Editing a minibinder against a Shapirobacteria nucleotidyltransferase

The target, a nucleotidyltransferase from Candidatus Shapirobacteria (possibly just one domain): MYNGDRKVSKKDLIIAKEYLLWLKKNGVRFNKGYIFGSRAKGTARKDSDLDICIVSDDFGKDLHDQRVELMNLSMKISDIIEPHPMTTVDFNDKYNTLAYEVKKWGVVV

The starting binder, a 90-residue helical miniprotein: SDEEEDEDELYDGMMDLMMKLYDKAERSSSSPEAMSKVDSAEPKLINAINNGEGDPRDILREILSLFREFSEDLDEDDEELVAELESFLR

Predicted starting complex, target first:
Amino acid sequence: MYNGDRKVSKKDLIIAKEYLLWLKKNGVRFNKGYIFGSRAKGTARKDSDLDICIVSDDFGKDLHDQRVELMNLSMKISDIIEPHPMTTVDFNDKYNTLAYEVKKWGVVV
Amino acid sequence: SDEEEDEDELYDGMMDLMMKLYDKAERSSSSPEAMSKVDSAEPKLINAINNGEGDPRDILREILSLFREFSEDLDEDDEELVAELESFLR
């Protein structure tokens, strides 16, 4: 699923796991979460976003409302979290450039 | 430091165990009671991670006890995680 050459810090993994558990407790159903972006590539600064892709069969086709809900929930955990909801269909679409990046560089949470 | 890195390893594993515990409690035959116990334990872990409150080993013992109570069968991944976490109690 991802290249094993880039390691996300344990602190970032813990934050992401806290966020995913919080999502679960608030009724958000998802299949997997992935850390991606600069933190997965090893190019992040301390204040860089923590980009988290959340893949779900239950997300609708218009992901704007879903992203707003995920952003609101992230505020309880950390203000560096940048959530990216994605449907399973889009995640498996070989022409989806975000899905390609997550599959190439992402770290399963 | 090595001590800080070991603590992060412990908390990372405890978060994995807590996430598994929620899944097992939902499937338990006494699900409302199981969920209540897990919901009572979860804030202790979060407070330890974020605020340094409580003793991580006591919290781990509580979470492990609940995990054993609500897990009818442990698969290989469950057993590996439990064994890893129990190593922090020695």
């Amino acid at each position: 699923m991802y290249n094993g050459d880039r390691k996300v810090s344990k602190k970032d993994l813990i934050i992401a796991k806290e966020y995913l558990l919080w999502l679960k407790k608030n009724g958000v159903r998802f299949n997997k979460g992935y850390i991606f972006g600069s933190r997965a590539k090893g190019t992040a600064r301390k204040d860089s976003d923590l980009d988290i892709c959340i893949v779900s069969d239950d997300f609708g086709k218009d992901l704007h409302d879903q992203r707003v809900e995920l952003m609101n929930l992230s505020m309880k955990i950390s203000d560096i979290i940048e959530p990216h909801p994605m449907t399973t269909v889009d995640f498996n679409d070989k022409y989806n450039t975000l899905a390609y990046e997550v599959k190439k560089w992402g770290v399963v949470v | 430091s090595d001590e800080e890195e070991d603590e992060d390893e412990l908390y990372d594993g405890m978060m994995d165990l807590m996430m598994k515990l929620y899944d097992k409690a939902e499937r338990s035959s006494s699900s409302p009671e199981a969920m209540s116990k897990v919901d009572s334990a979860e804030p202790k872990l979060i407070n330890a991670i974020n605020n340094g409150e409580g003793d991580p080993r006591d919290i781990l013992r509580e979470i492990l006890s609940l995990f054993r109570e609500f897990s009818e069968d442990l698969d290989e991944d469950d057993e590996e995680l439990v064994a890893e976490l129990e190593s922090f109690l020695r």

The site is a lysine-rich helical stretch of the target, with Lys10, Lys11, Lys17, Lys24 and Lys25 surrounding Ile14, Glu18 and Leu21. The binder meets it with its first two helices. All structures and outcomes here are computed predictions, with no experimental check. Each design is built on, and compared with, the best one so far, which I call the template.

The first design changes glutamate 42 to arginine and ranks far worse. In the template, this second-helix glutamate rests against target Leu21 and forms a salt bridge with target Lys25. Arginine lies against target Trp22 and Lys25 but cannot pair with a positive charge. Binder Asp39 picks up a bridge to Lys25, while binder Asp8 loses its own to target Lys11. The charge reversal is the likely problem.

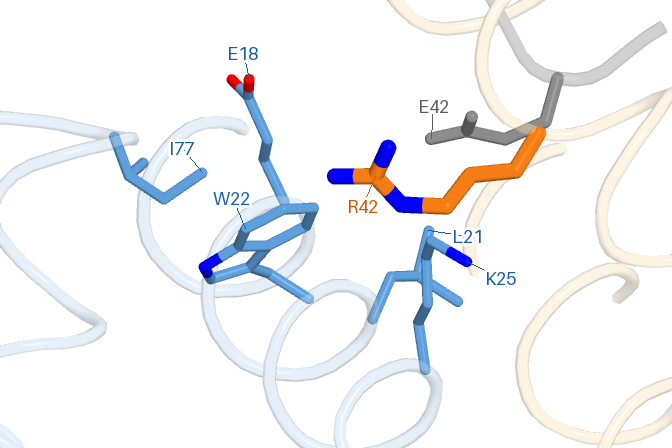
Glutamate 42 to arginine near target Leu21, Trp22 and Lys25, with the old side chain gray, the new one orange and target residues blue. Only one of the repeated predictions is pictured each time, with dashes for its possible hydrogen bonds; the text counts only contacts that most of the models share.

Changing glutamate 9 to lysine and methionine 19 to phenylalanine is predicted to be very harmful. In the template's first helix, Glu9 pairs with target Lys10 and Met19 leans on target Lys17. The variant cannot be placed reliably, so charge repulsion and the rigid ring both remain suspects.

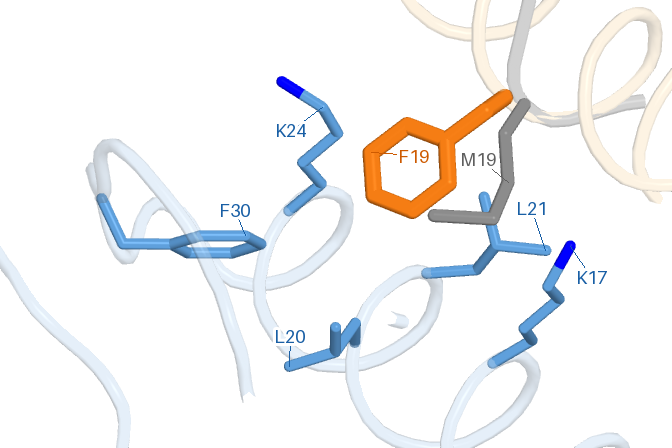
Methionine 19 to phenylalanine, with target Lys17, Leu20, Leu21 and Lys24.

With glutamate 42 to lysine, the design ranks much worse. No dependable binding arrangement emerges to replace the glutamate's contacts with target Leu21 and Lys25. Both positive residues tried here fare badly, which suggests that Lys25 wants an acidic partner.

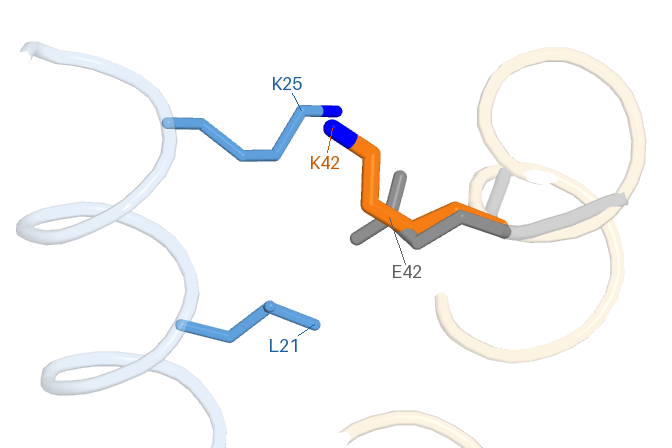
Glutamate 42 to lysine, overlaid on the template's pose beside target Leu21 and Lys25.

Next come methionine 19 to proline and aspartate 39 to tyrosine, together predicted to be severely harmful. Met19 lies against target Lys17 and Asp39 only grazes target Lys25; where their replacements sit is uncertain. Proline inside a helix removes a backbone hydrogen bond, a plausible cause, though the tyrosine cannot be cleared.

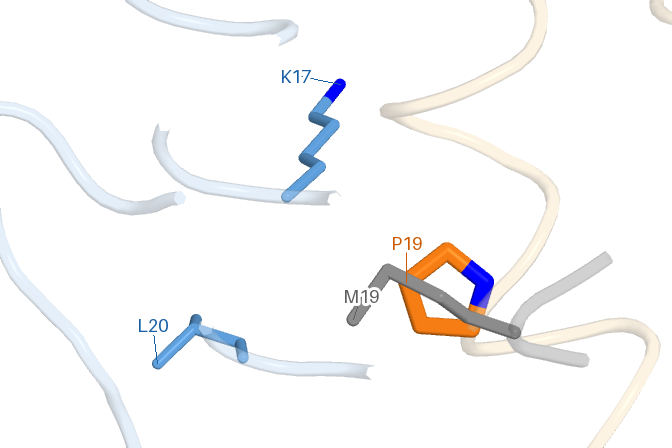
Methionine 19 to proline, overlaid on the template's pose near target Lys17 and Leu20.

Glutamate 4 to lysine, combined with glutamate 42 to glutamine, ranks far below the template. The edits remove the acids paired with target Lys11 and Lys25, respectively, and the complex becomes uncertain. Glutamine keeps glutamate's shape without its charge, so the result fits a need for an acid at 42, but the other edit could also be responsible.

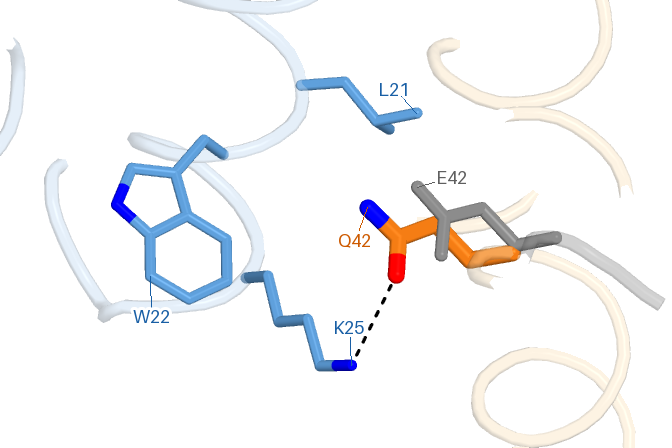
Glutamate 42 to glutamine, with target Leu21, Trp22 and Lys25.

The design with tyrosine 11 to tryptophan and methionine 15 to leucine ranks better. Either ring at 11 only brushes target Ile14. Leu15 keeps methionine's contacts with target Lys17 and Glu18 and adds Ile14. Binder Met18 and Met19 now reach target Leu21, and Asp8 meets Ile14 as binder Asp12 and Ile49 leave it. A better nonpolar fit may explain the gain, though neither edit is tested alone. Both enter the template.

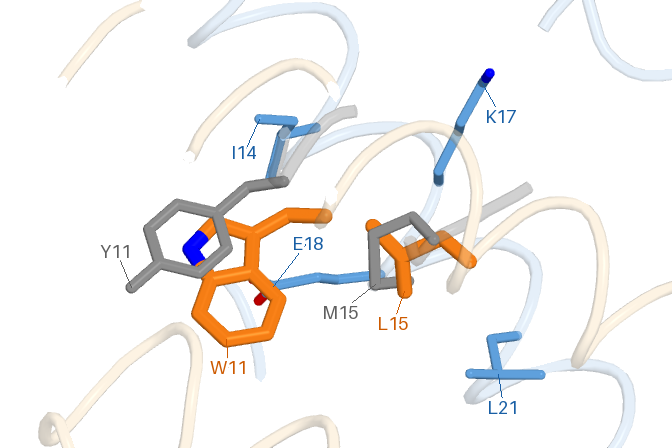
Methionine 15 to leucine and tyrosine 11 to tryptophan, with target Ile14, Lys17, Glu18 and Leu21.

Leucine 15 to valine plus asparagine 50 to threonine is predicted to do great harm. In the template, Leu15 spans target Ile14, Lys17 and Glu18, and Asn50 hydrogen-bonds to Glu18. The variant has no trustworthy placement. Both replacements are short, branch near the backbone and suit helices poorly, so lost reach or a less stable helix could be involved.

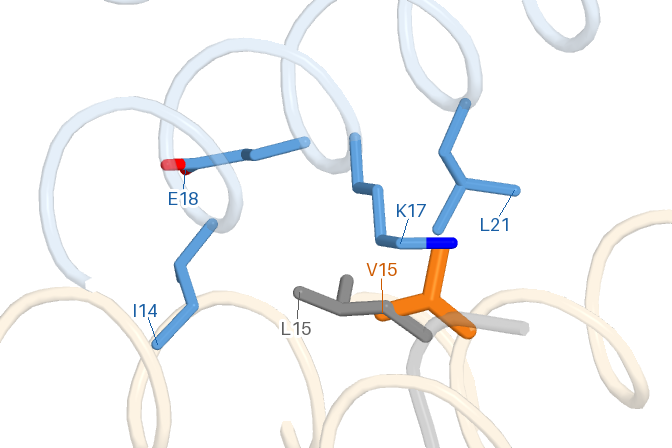
Leucine 15 to valine, with target Ile14, Lys17, Glu18 and Leu21.

Serine 31 to proline ranks worse. Neither residue makes a lasting contact with the target, yet binder Glu42, further along the same helix, loses its snug fit against target Lys25. Proline may shift the second helix, but that is an inference.

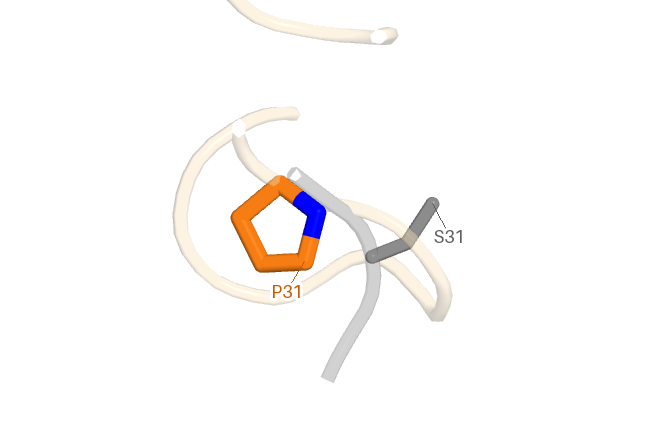
Serine 31 to proline, with no target residue near enough to draw.

Changing aspartate 8 to phenylalanine is predicted to be helpful. The aspartate sits against target Lys10 and Ile14, and the ring covers both while extending to target Leu13. Salt bridges from binder Glu4 to target Lys11, and from binder Glu9 and Asp12 to Lys10, disappear. Covering this nonpolar patch seems to be worth more than those charge pairs, which compete with water. Phe8 joins the template.

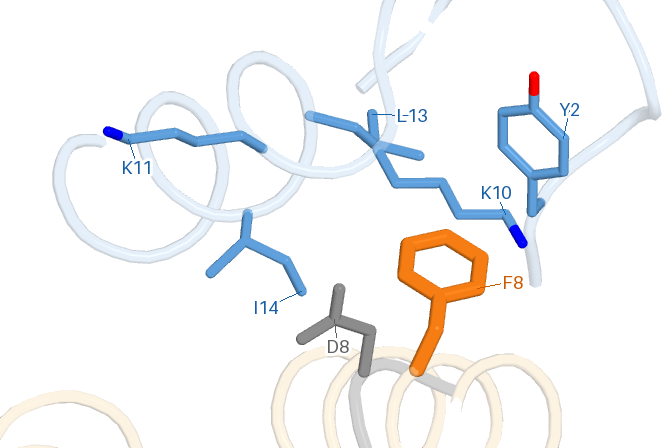
Aspartate 8 to phenylalanine, with target Lys10, Lys11, Leu13 and Ile14.

Aspartate 12 to serine, made with proline 43 to aspartate, ranks much worse. Asp12 touches target Met1 and forms a salt bridge with target Lys17, whereas serine offers only a hydrogen bond to that lysine. Asp43 turns proline's faint contact with target Lys25 into a salt bridge. Meanwhile binder Tyr22 leaves target Lys24, and binder Asn50 loses its bond to target Glu18. The new bridge evidently does not compensate, though the blame cannot be assigned to one edit.

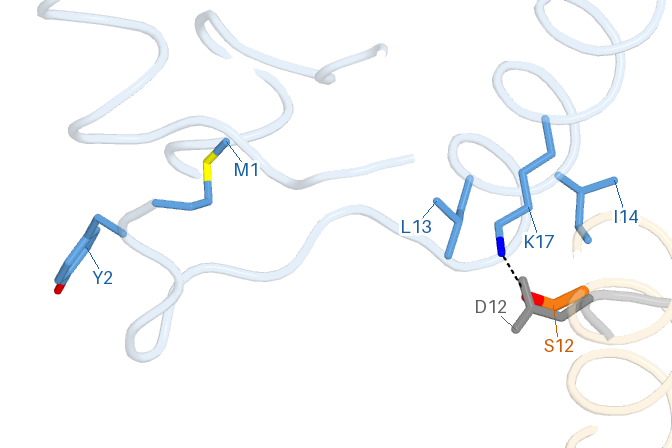
Aspartate 12 to serine, with target Met1, Leu13, Ile14 and Lys17.

Methionine 35 to lysine is predicted to be harmless, ranking level with the template. Methionine has no consistent target contact, while lysine hydrogen-bonds to the backbone of target Lys25. Binder Met19 and Glu26 also gain contacts with target Lys17 and Arg29. An exposed hydrogen bond at the rim probably adds little, and the edit is not kept.

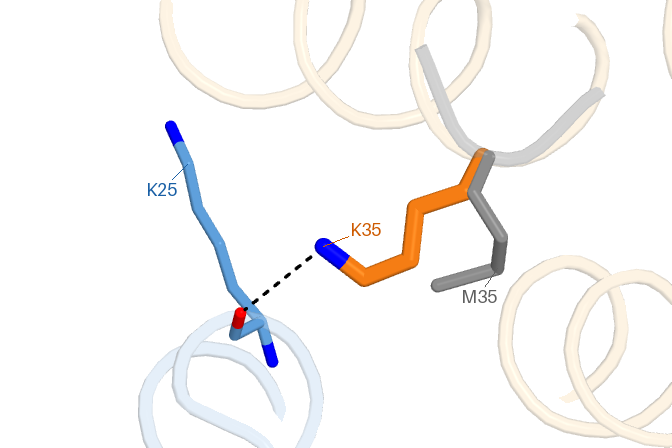
Methionine 35 to lysine, beside target Lys25.

Isoleucine 46 to leucine with asparagine 50 to glutamine leaves the ranking about the same. Leu46 retains the contact with target Glu18 and adds target Trp22. Gln50 gives up the hydrogen bond to Glu18 and only skims it and target Lys76 and Ile77, while binder Asp39 slips off target Lys25. Either these changes cancel or none matters much. The template stays.

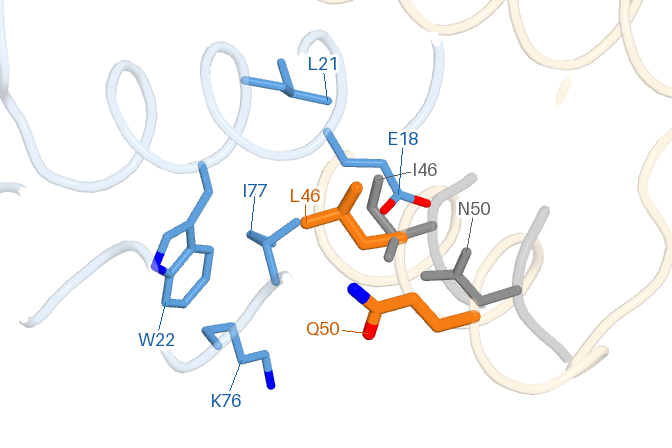
Isoleucine 46 to leucine and asparagine 50 to glutamine, with target Glu18, Trp22, Lys76 and Ile77.

A design pairing phenylalanine 8 to methionine with methionine 35 to lysine ranks far worse. Met8 keeps target Lys10 and Ile14 but trades Leu13 for Lys11, and binder Glu9 and Asp12 regain their bridges to Lys10. Lys35 finds no stable partner this time. Since that edit is neutral alone, suspicion falls on losing the ring.

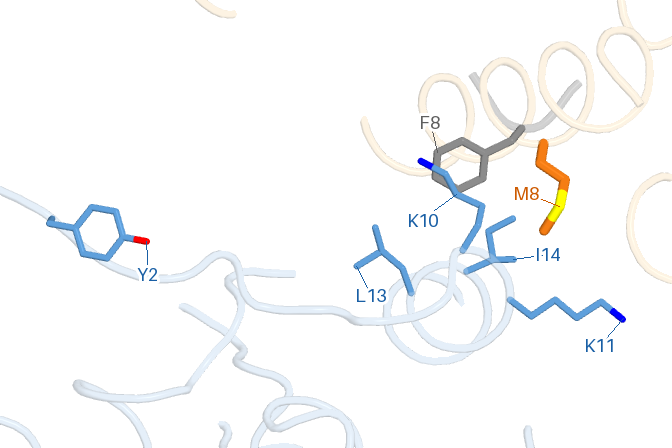
Phenylalanine 8 to methionine, with target Lys10, Lys11, Leu13 and Ile14.

For aspartate 12 to tyrosine together with isoleucine 46 to aspartate, the prediction is very harmful. The binder adopts a different pose. Position 12 leaves target Met1 and Lys17 for target Glu18 and Ile77, while position 46 leaves Glu18 to form a salt bridge with Lys17. Removing one acid from beside Lys17 and placing another beside Glu18 could each disfavor the original arrangement.

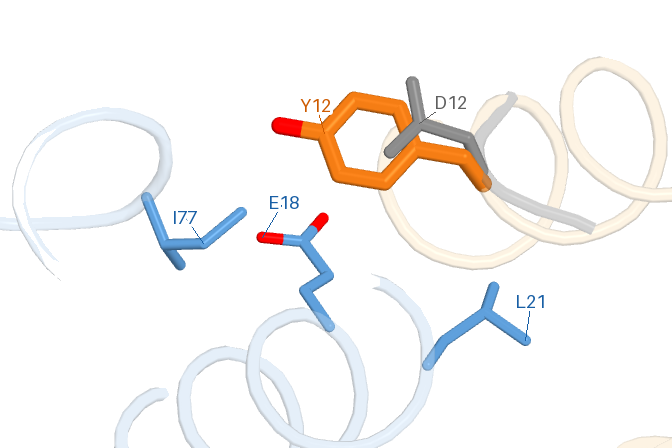
Aspartate 12 to tyrosine near target Glu18, Leu21 and Ile77, with the old binder overlaid on the new pose.

Isoleucine 46 to lysine makes no real difference to the ranking and is not kept. Isoleucine rests on target Glu18, while lysine makes only glancing contact with it and with target Lys76 and Ile77, forming no salt bridge. Binder Met19 gains target Lys17, and binder Asp39 loses target Lys25. Close packing at 46 appears dispensable.

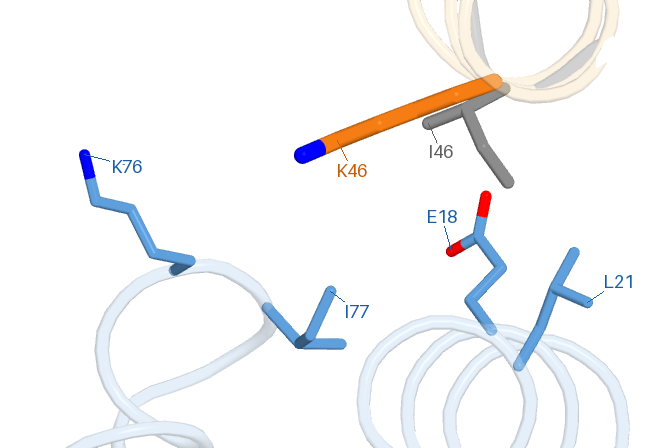
Isoleucine 46 to lysine, with target Glu18, Leu21, Lys76 and Ile77.

Glycine 13 to leucine and glutamate 84 to arginine are predicted to be harmless together, with no gain to carry forward. Gly13 just reaches target Met1, and Glu84, in the fourth helix, lies against it. Neither replacement keeps a regular contact, so touching the target's first residue seems to count for little.

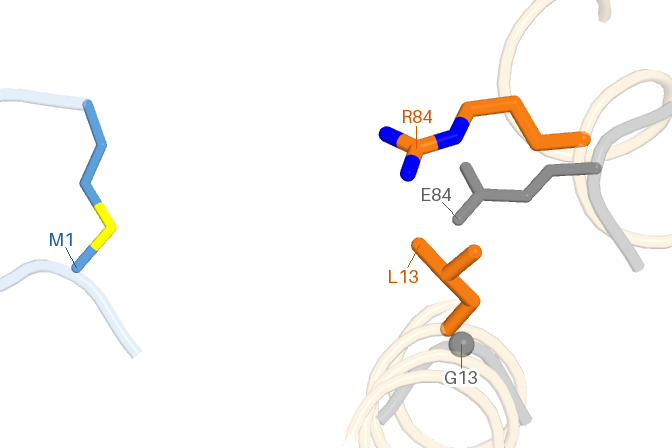
Glutamate 84 to arginine and glycine 13 to leucine, near target Met1.

On its own, phenylalanine 8 to methionine ranks worse. Again the side chain swaps target Leu13 for Lys11 and the bridges to target Lys10 return; binder Asp39 also leaves target Lys25. Flexible methionine apparently cannot replace the ring's broad surface. The drop is smaller than with Lys35 included, a difference the contacts do not explain.

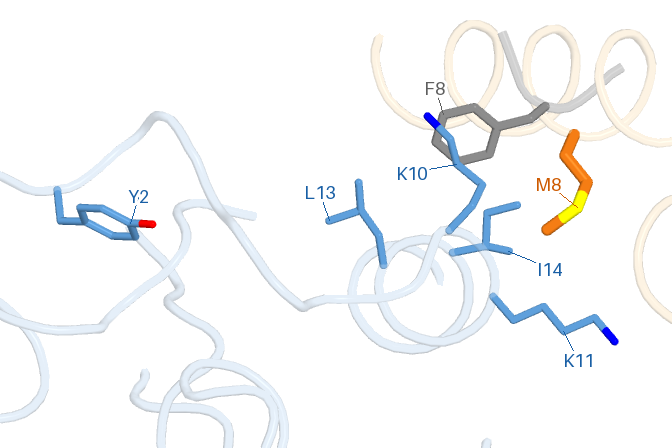
Phenylalanine 8 to methionine as a single edit, with target Lys10, Lys11, Leu13 and Ile14.

Serine 40 to alanine ranks about even with the template and is not adopted. Neither side chain at this second-helix position engages the target steadily, so losing the hydroxyl leaves the contacts as they are.

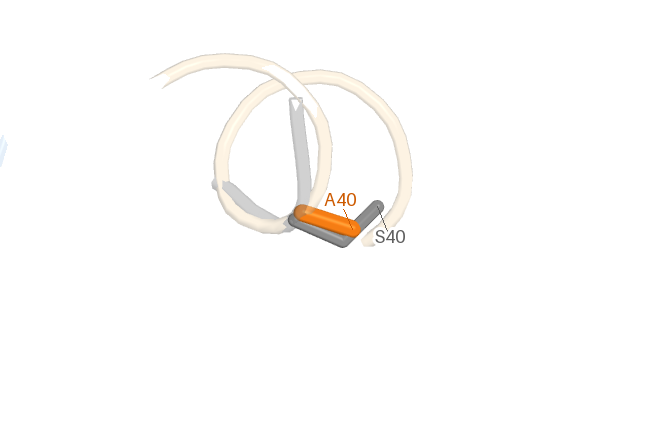
Serine 40 to alanine, with no target residue close enough to show.

The best design overall carries aspartate 8 to phenylalanine, tyrosine 11 to tryptophan and methionine 15 to leucine. It ranks far better than the start, and its interface is predicted with confidence.

Its sequence is: SDEEEDEFELWDGMLDLMMKLYDKAERSSSSPEAMSKVDSAEPKLINAINNGEGDPRDILREILSLFREFSEDLDEDDEELVAELESFLR

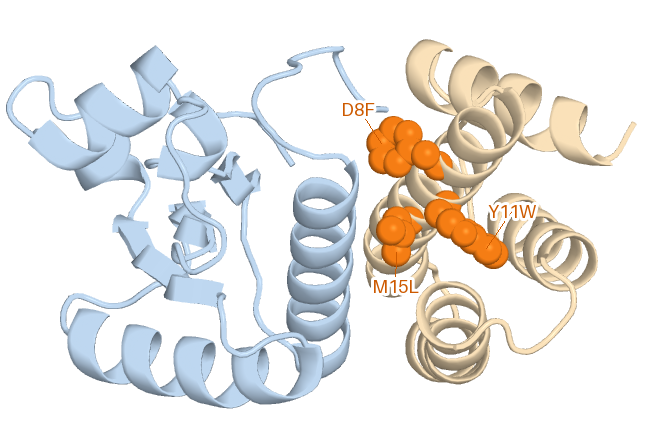
The final complex, with the target pale blue, the binder pale orange and side chains that differ from the start as orange spheres.

The predictions favor a nonpolar strip on the binder's first helix, bordered by acids. Position 8 does best with an aromatic ring over target Leu13 and Ile14, which beats both aspartate and methionine. Leucine at 15 spans target Ile14, Lys17 and Glu18, though its benefit is seen only together with Trp11. Binder Met18, Met19 and Tyr22 cover target Leu21.

Among the acids, binder Glu42 opposite target Lys25 has the strongest support. Binder Asp12 opposite target Lys17 also looks worth keeping, although it is only ever replaced alongside another edit. Binder Glu5, Asp16, Asp23 and Glu26 pair with target Lys10, Lys17, Lys24 and Arg29, respectively, but are untested. Binder positions 13, 35, 40, 46, 50 and 84 each tolerate some substitution without improving the design.

The predictions argue against a positive charge at binder position 42, proline at 31 and probably at 19, and, less certainly, a shorter side chain at 15 or an acid at 46. They also argue against chasing extra salt bridges: near target Lys10, the better-ranked design gives some up to cover the nonpolar patch.